# A three-helix minibinder against a Bacillales helix-hairpin-helix protein

The target, a helix-hairpin-helix domain-containing protein from Bacillales: MGSTPLPNIGRPAGNALNHIGITTLEEVSKLDEKTLLKIHGVGPKAVKLLKAEMDQKKLKFQNPEPLAFNPGFAVFGDLKCDNAPKRRVIRDFIIARTAVNKSQLKELITEDFEYETVNGKTVQGFEEFIDSMTTGERTISSLVIETNLSHGKAGASDSVITLNSGSRIHTADFYTFENHKKDAKLKAVKSYLLE

The starting binder, 79 residues long: MSKKISKKVRKKAKEFLREMKKMKLSEESAKKLLRSIARSARKGGKNGEDFLKALAEHFDDFAELFGDPKSFREFLEKS

The predicted pose of the binder on its target:
């Protein structure tokens, strides 16, 4: 399978896709159409041009991956978690943390949950973790879950948030589940801000 | 030869690799995670490139976890 550069879809859309690392039609075809339209700078005209070029290459958008809730921004990447309950918890945690969805986070973490950042801040307990979160003035354009891994009671991921400004927040996270059961909640997360 | 990388960035990279080792990921999973981080960090400009160089400098802490460490080190250093 080849690598087809993006066509000319306008400067805002081209910049937006480039900022989140999408530079080929094959990469675009890994998205669903609704998610693409949520990206700041990507409008219906750009999507129509992409569809036309994709049709010539016999590429199709993916069906939307069902998520636990609508986060209000584009989410893509490693989203399929069939038969991997811990990977689903990791996926849902990243999305809920990014959206500051407190109700969803409550379903995913333990009462004694511990959240630690590399800069040394440690937050203990569900209520302190939820209270420490802020939406700020940043407007999120997209979230890409690049890697989502689990093994036993452990997990790891990396993800990239792209703001409407084009700024990137690249984070790697390490997860500890409370136990080995398939309904286990997260007991701890250690978060590394890479950029 | 690496450009001079700040002590803070080198410390972060070293701690990241130690945490990765604690998770006892399989060789395949560890490589997948590091490749993903490397690709994404290259898109992040100088800060991302410095982090990757720092990872490569401390790679020996993980060499035994990788079946082909030379090839993987070259991947991390490419930027």
């Amino acid at each position: 399978m080849g690598s087809t550069p993006l066509p000319n879809i306008g400067r805002p859309a081209g910049n937006a896709l480039n900022h989140i690392g999408i530079t080929t039609l094959e990469e675009v075809s890994k998205l669903d159409e609704k998610t693409l339209l949520k990206i700041h700078g990507v409008g219906p005209k750009a999507v129509k041009l992409l569809k036309a070029e994709m049709d010539q290459k016999k590429l199709k958008f993916q069906n939307p991956e069902p998520l636990a809730f609508n986060p209000g921004f584009a989410v893509f990447g490693d989203l399929k978690c069939d038969n991997a309950p811990k990977r689903r918890v990791i996926r849902d945690f990243i999305i809920a943390r990014t959206a500051v969805n407190k109700s969803q986070l409550k379903e995913l973490i333990t009462e004694d949950f511990e959240y630690e950042t590399v800069n040394g801040k440690t937050v203990q307990g569900f209520e302190e973790f939820i209270d420490s979160m802020t939406t700020g003035e940043r407007t999120i354009s997209s979230l890409v879950i690049e890697t989502n891994l689990s093994h036993g009671k452990a997990g790891a991921s990396d993800s990239v948030i792209t703001l409407n400004s084009g700024s990137r927040i690249h984070t790697a996270d390490f997860y500890t589940f409370e136990n080995h059961k398939k309904d286990a909640k997260l007991k701890a997360v250690k978060s590394y801000l890479l950029e | 030869m690496s450009k001079k990388i700040s002590k803070k960035v080198r410390k972060k990279a070293k701690e990241f690799l130690r945490e990765m080792k604690k998770m006892k990921l399989s060789e395949e999973s560890a490589k997948k995670l590091l490749r993903s981080i490397a690709r994404s960090a290259r898109k992040g400009g100088k800060n991302g490139e410095d982090f990757l160089k720092a990872l490569a400098e401390h790679f020996d802490d993980f060499a035994e976890l990788f079946g082909d460490p030379k090839s993987f080190r070259e991947f991390l250093e490419k930027s």

The site lies mostly on the target's strands. Binder helix 1 sets F16, E19, M20 and M23 against the target's F174, with Y192 and K190 alongside. Helix 2 runs across the target's T147, D158 and H170, and F51 in helix 3 rests on the target's L194.

Every structure here is computed, and each verdict on binding is drawn from those models rather than measured. Each mutant is made from the template, the best design so far, and compared with it. All mutations are in the binder.

## Helices 1 and 2 along the strands

Is the mutant with K12R, K24S, K32M and L33H predicted to improve on the template?

Result: No, it is a large step backward. The model cannot place this mutant with confidence. In the template, K12 hydrogen-bonds to the backbone of the target's L193 and L33 lies against the target's T147, while K24 and K32 only graze the site. Disturbing either of the firmer contacts could be responsible.

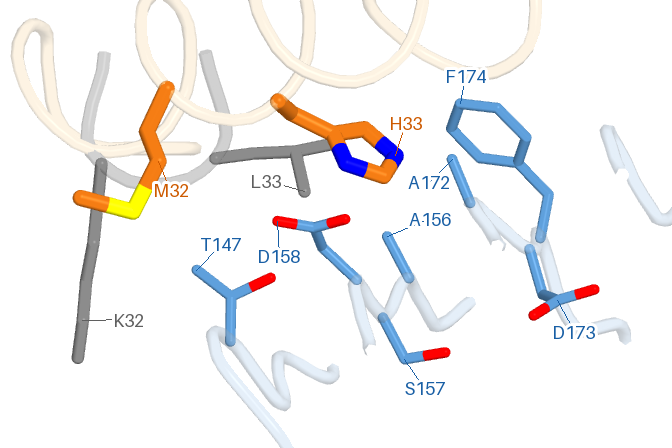
L33H and K32M near the target's T147, D158 and F174, with old side chains gray, new ones orange and target residues blue. In every panel, a dashed line is a polar contact in that particular model; the description keeps to bonds found in a majority of the models.

Are K12L, F16K, K24T and L33M together bad news for predicted binding?

Result: Yes, very bad news. No dependable pose emerges. Leucine cannot offer lysine's side-chain hydrogen bond, and F16K puts a charge where a ring sat against the target's A172, F174 and Y192. Both are plausible costs, though neither is tested alone.

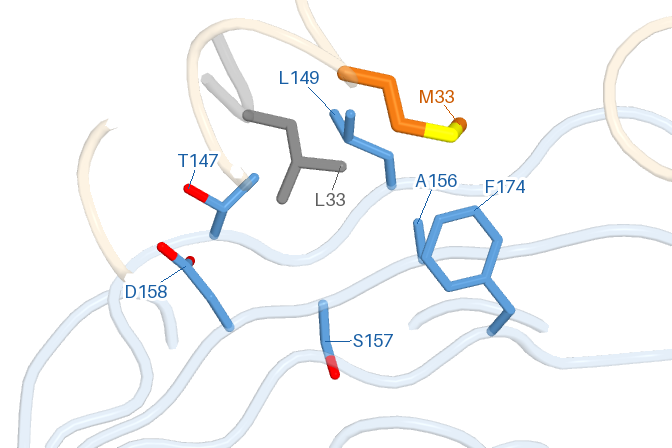
L33M beside the target's T147, L149, D158 and F174.

Would E15K, F16M, E19Y and K43F make the binder better?

Result: Probably not; it looks far worse, and its position on the target is uncertain. The mutant gives up the ring of F16 and the acid of E19, which forms a salt bridge with the target's K190. E15K may add repulsion near that same lysine.

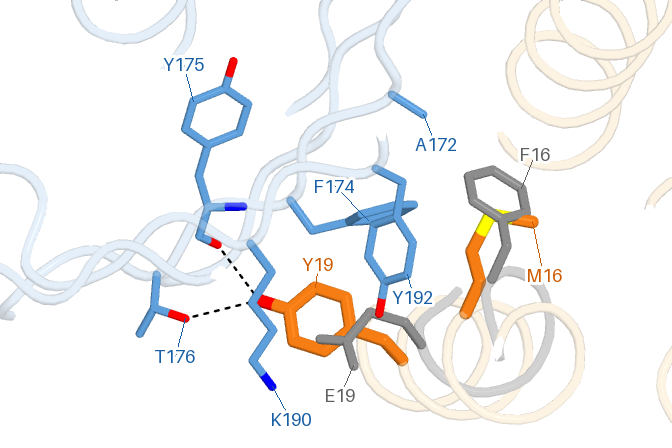
E19Y and F16M near the target's F174, K190 and Y192.

## Helix 1 beside the target's Y192 and K190

Would you keep the E15M mutant or drop it?

Result: Either way; predicted binding hardly shifts. E15 only brushes the target's V118 and Y192. Methionine settles against Y192, with a hydrogen bond involving the backbone, but the closer contact brings no clear benefit. The template stays.

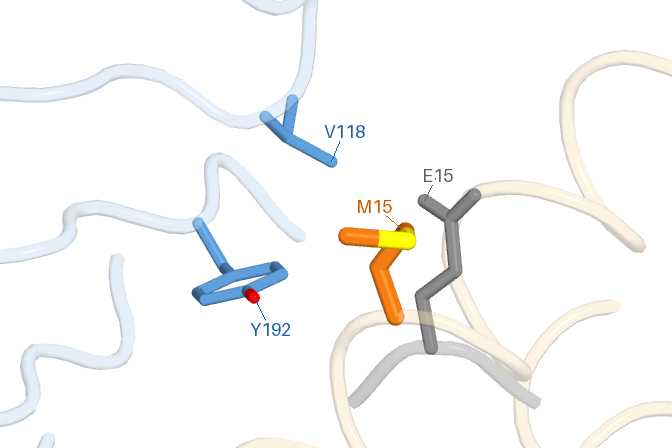
E15M beside the target's V118 and Y192.

Up, down or flat: predicted binding after E15D?

Result: Up, and this mutant becomes the template. Aspartate makes the same contacts with the target's Y192 that methionine does, so those alone cannot explain the gain. A short acid may simply suit the neighborhood of the target's positively charged K190.

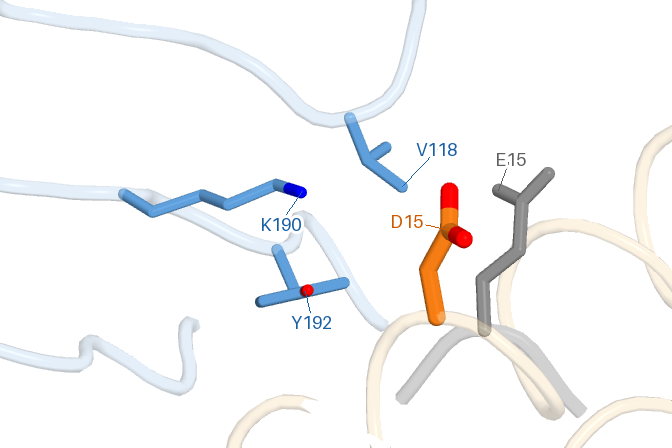
E15D with the target's V118, K190 and Y192.

Is E19A predicted to improve on the new template?

Result: No, it is a step backward. Alanine still touches the target's F174 but loses both the packing and the salt bridge with K190. The position seems to need more reach, more charge or both.

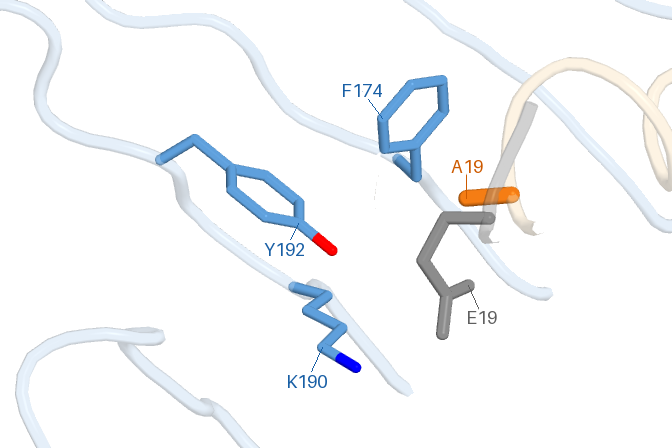
E19A near the target's F174, K190 and Y192.

## The hydrophobic faces of the helices

Do S29T, L33S, I37E and K43R spell bad news for modelled binding?

Result: Yes, very bad news, with no trustworthy pose. L33 and I37 give helix 2 a greasy face, and both turn polar. I37 lies against the target's D158 and L194, so glutamate there would probably face another acid and a leucine, both poor partners.

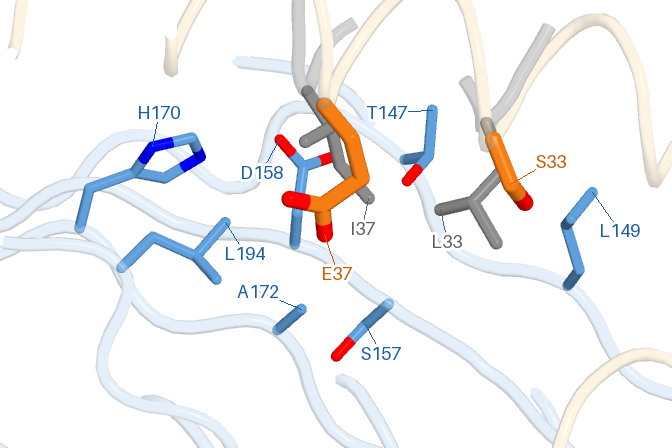
I37E and L33S, laid onto the template's pose, near the target's T147, D158 and L194.

Would D15N, F16I, M20E and K32E make a better binder?

Result: Probably not; it looks far worse and finds no convincing placement. F16 and M20 both cover the target's F174. Shrinking one and charging the other may spoil that patch, while D15N removes the acid at position 15.

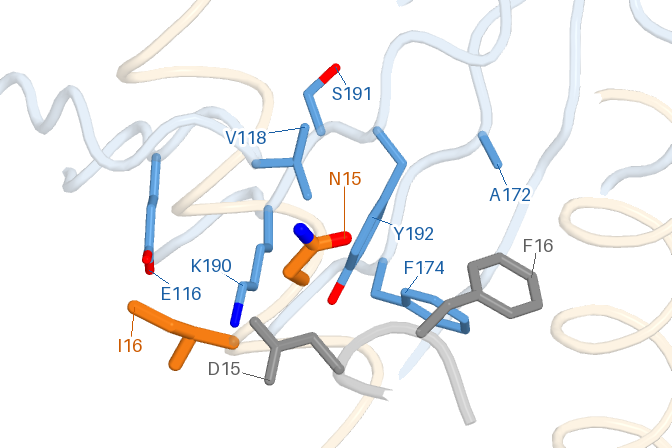
D15N and F16I, laid onto the template's pose, near the target's F174, K190 and Y192.

Would you keep or drop the mutant carrying K12M, F16V, E19F and L33I?

Result: Drop it; predicted binding suffers badly. The binder shifts on the target. V16 still meets the target's F174 and Y192, and I33 reaches S157 and F174. However, M12 loses the hydrogen bond to the target's L193, F19 loses the salt bridge to K190, and D15 leaves Y192. New nonpolar contacts apparently do not compensate.

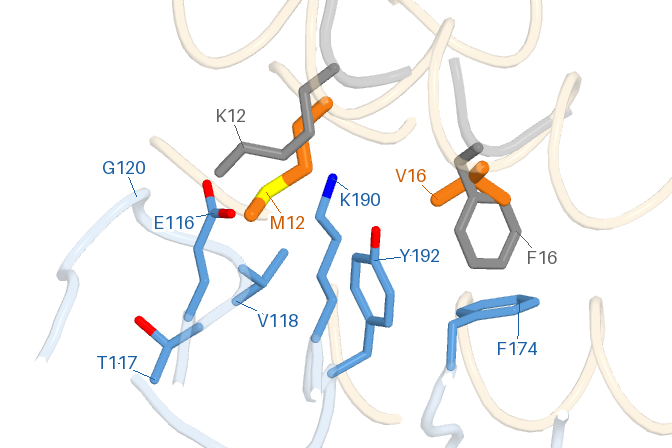
K12M and F16V near the target's V118, F174 and Y192, with the old binder laid onto the new pose.

Is predicted binding up, down or flat after F16I, S29I, G44K and N47L?

Result: Down, by a lot. I29 now rests on the target's L149 and K44 hydrogen-bonds to the backbone of L194, while L47 finds no steady partner. On helix 1, I16 no longer reaches the target's F174 and D15 lets go of Y192, which may outweigh the additions.

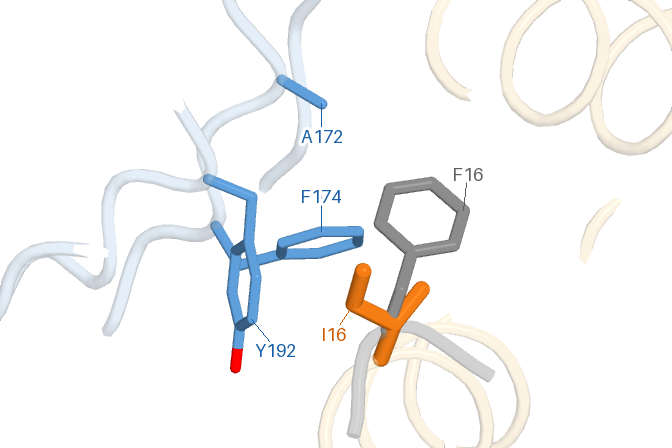
F16I beside the target's A172, F174 and Y192.

Is K12F alone predicted to be an improvement?

Result: No, it is a large step backward. Phenylalanine keeps lysine's packing against the target's V118 and Y192 and adds L194, but it cannot hydrogen-bond to the L193 backbone. The binder's I37 also trades the target's L194 for A172. Lysine's polar tip probably matters more than extra bulk.

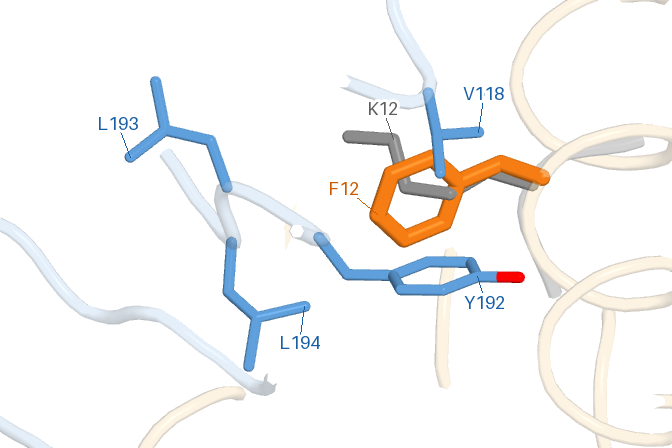
K12F among the target's V118, Y192, L193 and L194.

Is combining E19K, M23A, L25T and S40Y bad news for predicted binding?

Result: Yes, very bad news; the model gives no reliable arrangement. E19K puts a positive charge opposite the target's K190, and M23A cuts short a side chain that spans L149, S150, A154 and G155. Tyrosine may also be too large for the spot S40 occupies beside the target's R168 and H170.

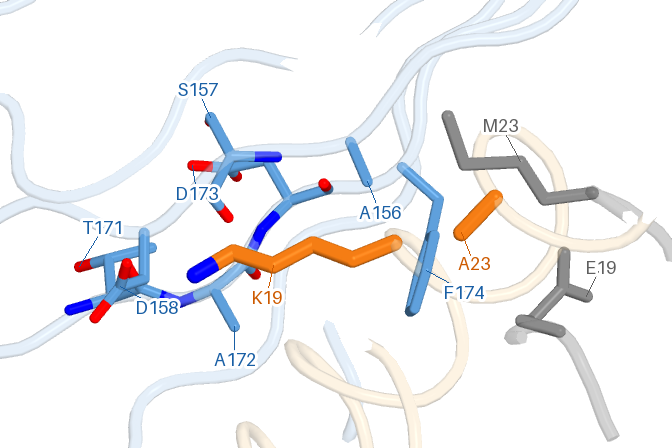
M23A and E19K, laid onto the template's pose, with the target's A156, A172 and F174.

## Around the target's L149 and L194

Would K32Y make the binder better?

Result: Probably not; it looks unchanged. Lysine only skims the target's T147, whereas tyrosine lies against T147 and L149. This edge seems to tolerate a ring without rewarding it, and the template keeps K32.

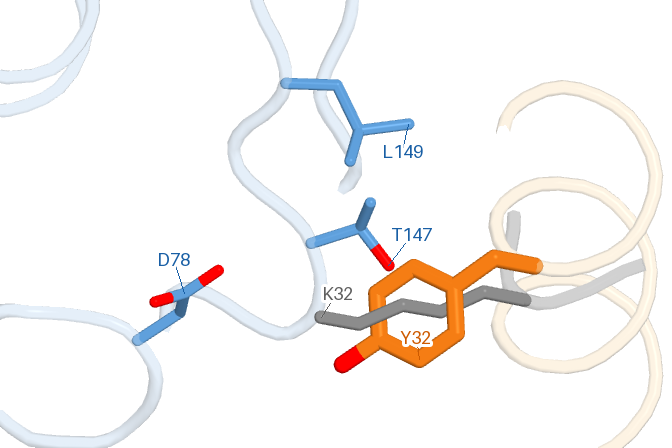
K32Y near the target's D78, T147 and L149.

Keep or drop the mutant with M23G, K32A, R39E and F51I?

Result: Drop it; predicted binding suffers heavily, and no pose is credible. Glycine removes M23's packing and tends to loosen a helix. R39E turns a salt bridge with the target's E146 into a likely repulsion, and F51I shrinks the side chain resting on L194.

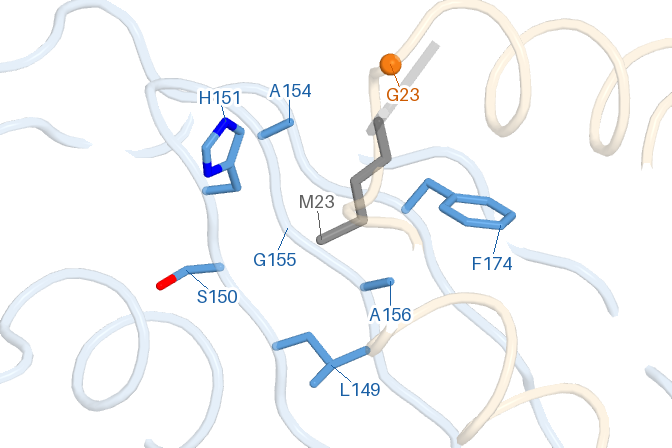
M23G, laid onto the template's pose, near the target's L149, A154 and G155.

Up, down or flat: computed binding after M23F?

Result: Down, sharply. The ring keeps the target's A154 and G155 but swaps L149 and S150 for F174 and Y175. Being hydrophobic is evidently not enough here. Flexible methionine may follow this surface in a way a rigid ring cannot.

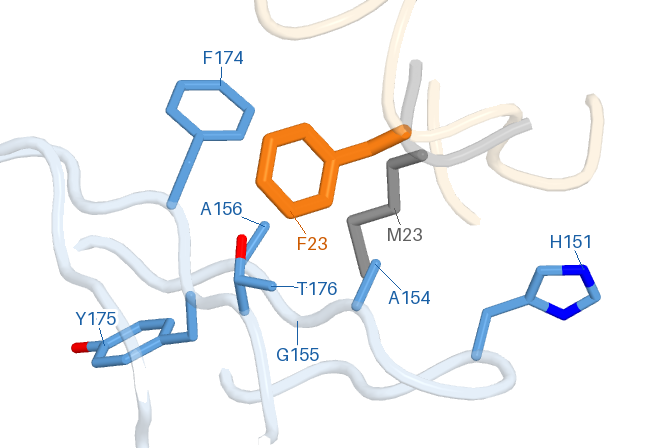
M23F among the target's A154, G155, F174 and Y175.

Is F51I by itself predicted to beat the template?

Result: No, it is a step backward. Phenylalanine sits firmly on the target's L194, and the shorter isoleucine hardly reaches it. That lost packing is the likely cost.

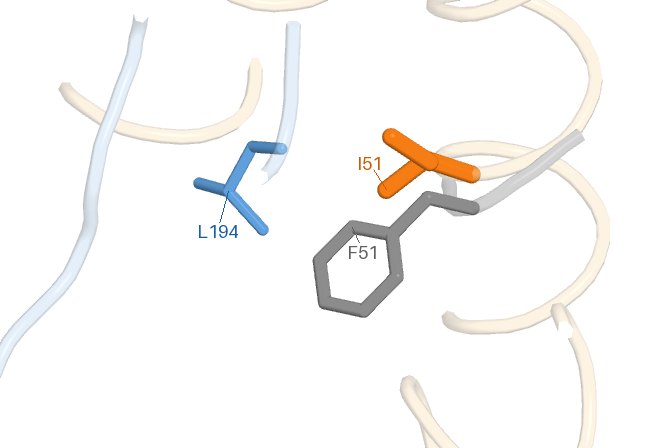
F51I beside the target's L194.

## Position 19 and the polar side of helix 2

Are K8S, F16Q, E19Y and K32R bad news for expected binding?

Result: Yes, very bad news. Q16 hydrogen-bonds to the target's Y192, Y19 does so to T176, and R32 pairs with E146, while position 8 stays out of contact. But the binder slides, the salt bridge with the target's K190 disappears, and K12 abandons V118, Y192 and L193 for E116. The new polar links seem a poor trade for the original seating.

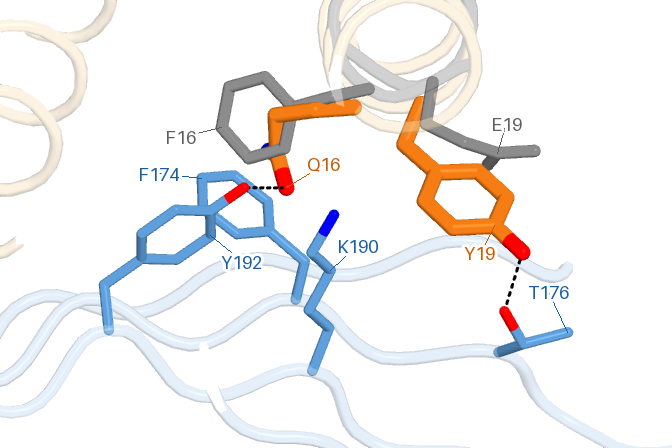
E19Y and F16Q near the target's F174, T176, K190 and Y192, with the old binder laid onto the new pose.

Would E19M, A41L, K43R and G44D make the binder better?

Result: Probably, yes, and this mutant becomes the template. M19 gives up the salt bridge but, unlike alanine, stays against the target's K190 as well as F174, and it reaches Y192. L41 packs against the target's H170 and L194, where alanine only grazed H170.

K43 sat close to the target's like-charged R168. R43 instead forms salt bridges with the target's E27 and E146, though it is near K30. D44 pairs with the target's R168 and hydrogen-bonds to H170. Better packing and better-matched charges may both help, but no single mutation can be credited.

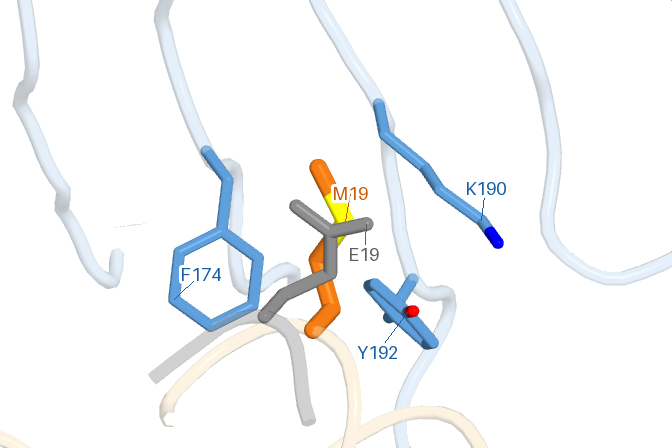
E19M against the target's F174, K190 and Y192.

## The whole interface

The best design overall carries E15D, E19M, A41L, K43R and G44D: MSKKISKKVRKKAKDFLRMMKKMKLSEESAKKLLRSIARSLRRDGKNGEDFLKALAEHFDDFAELFGDPKSFREFLEKS

It is predicted to bind far better than the starting design, with a confidently modelled interface in which D15 now forms a salt bridge with the target's K190.

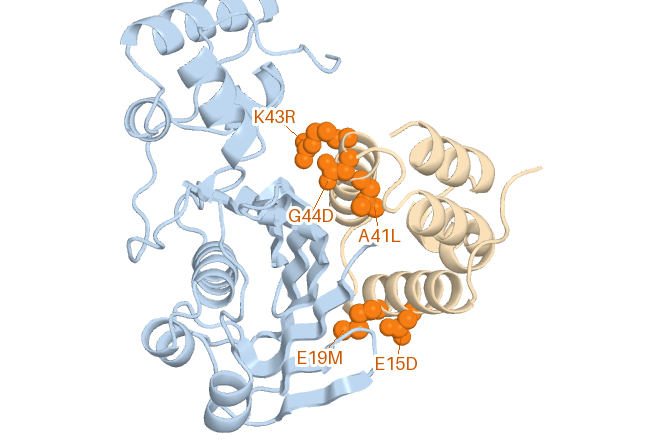
The final complex, with the target pale blue, the binder pale orange and side chains that differ from the start as orange spheres.

## What this target wants

On binder helix 1, the predictions favor a hydrophobic patch of F16, M19, M20 and M23 over the target's F174. Position 23 prefers methionine to a ring, and position 19 appears to need enough length to reach the target's K190. Every mutant lacking F16 fares far worse, although it is never replaced alone. Beside this patch, the models favor lysine at 12, bonded to the target's L193 backbone, and aspartate at 15.

On helices 2 and 3, they favor hydrophobic L33, with I37, L41 and a full-sized F51 around the target's L194. The small S36 and S40 supply hydrogen bonds. R43 and D44 complement the target's charges, though they and L41 are supported only as part of a group.

The predictions argue against polar or charged replacements in the hydrophobic patches, like charges facing each other, and new contacts that come at the price of helix 1's hold on the target's F174, Y192 and L193.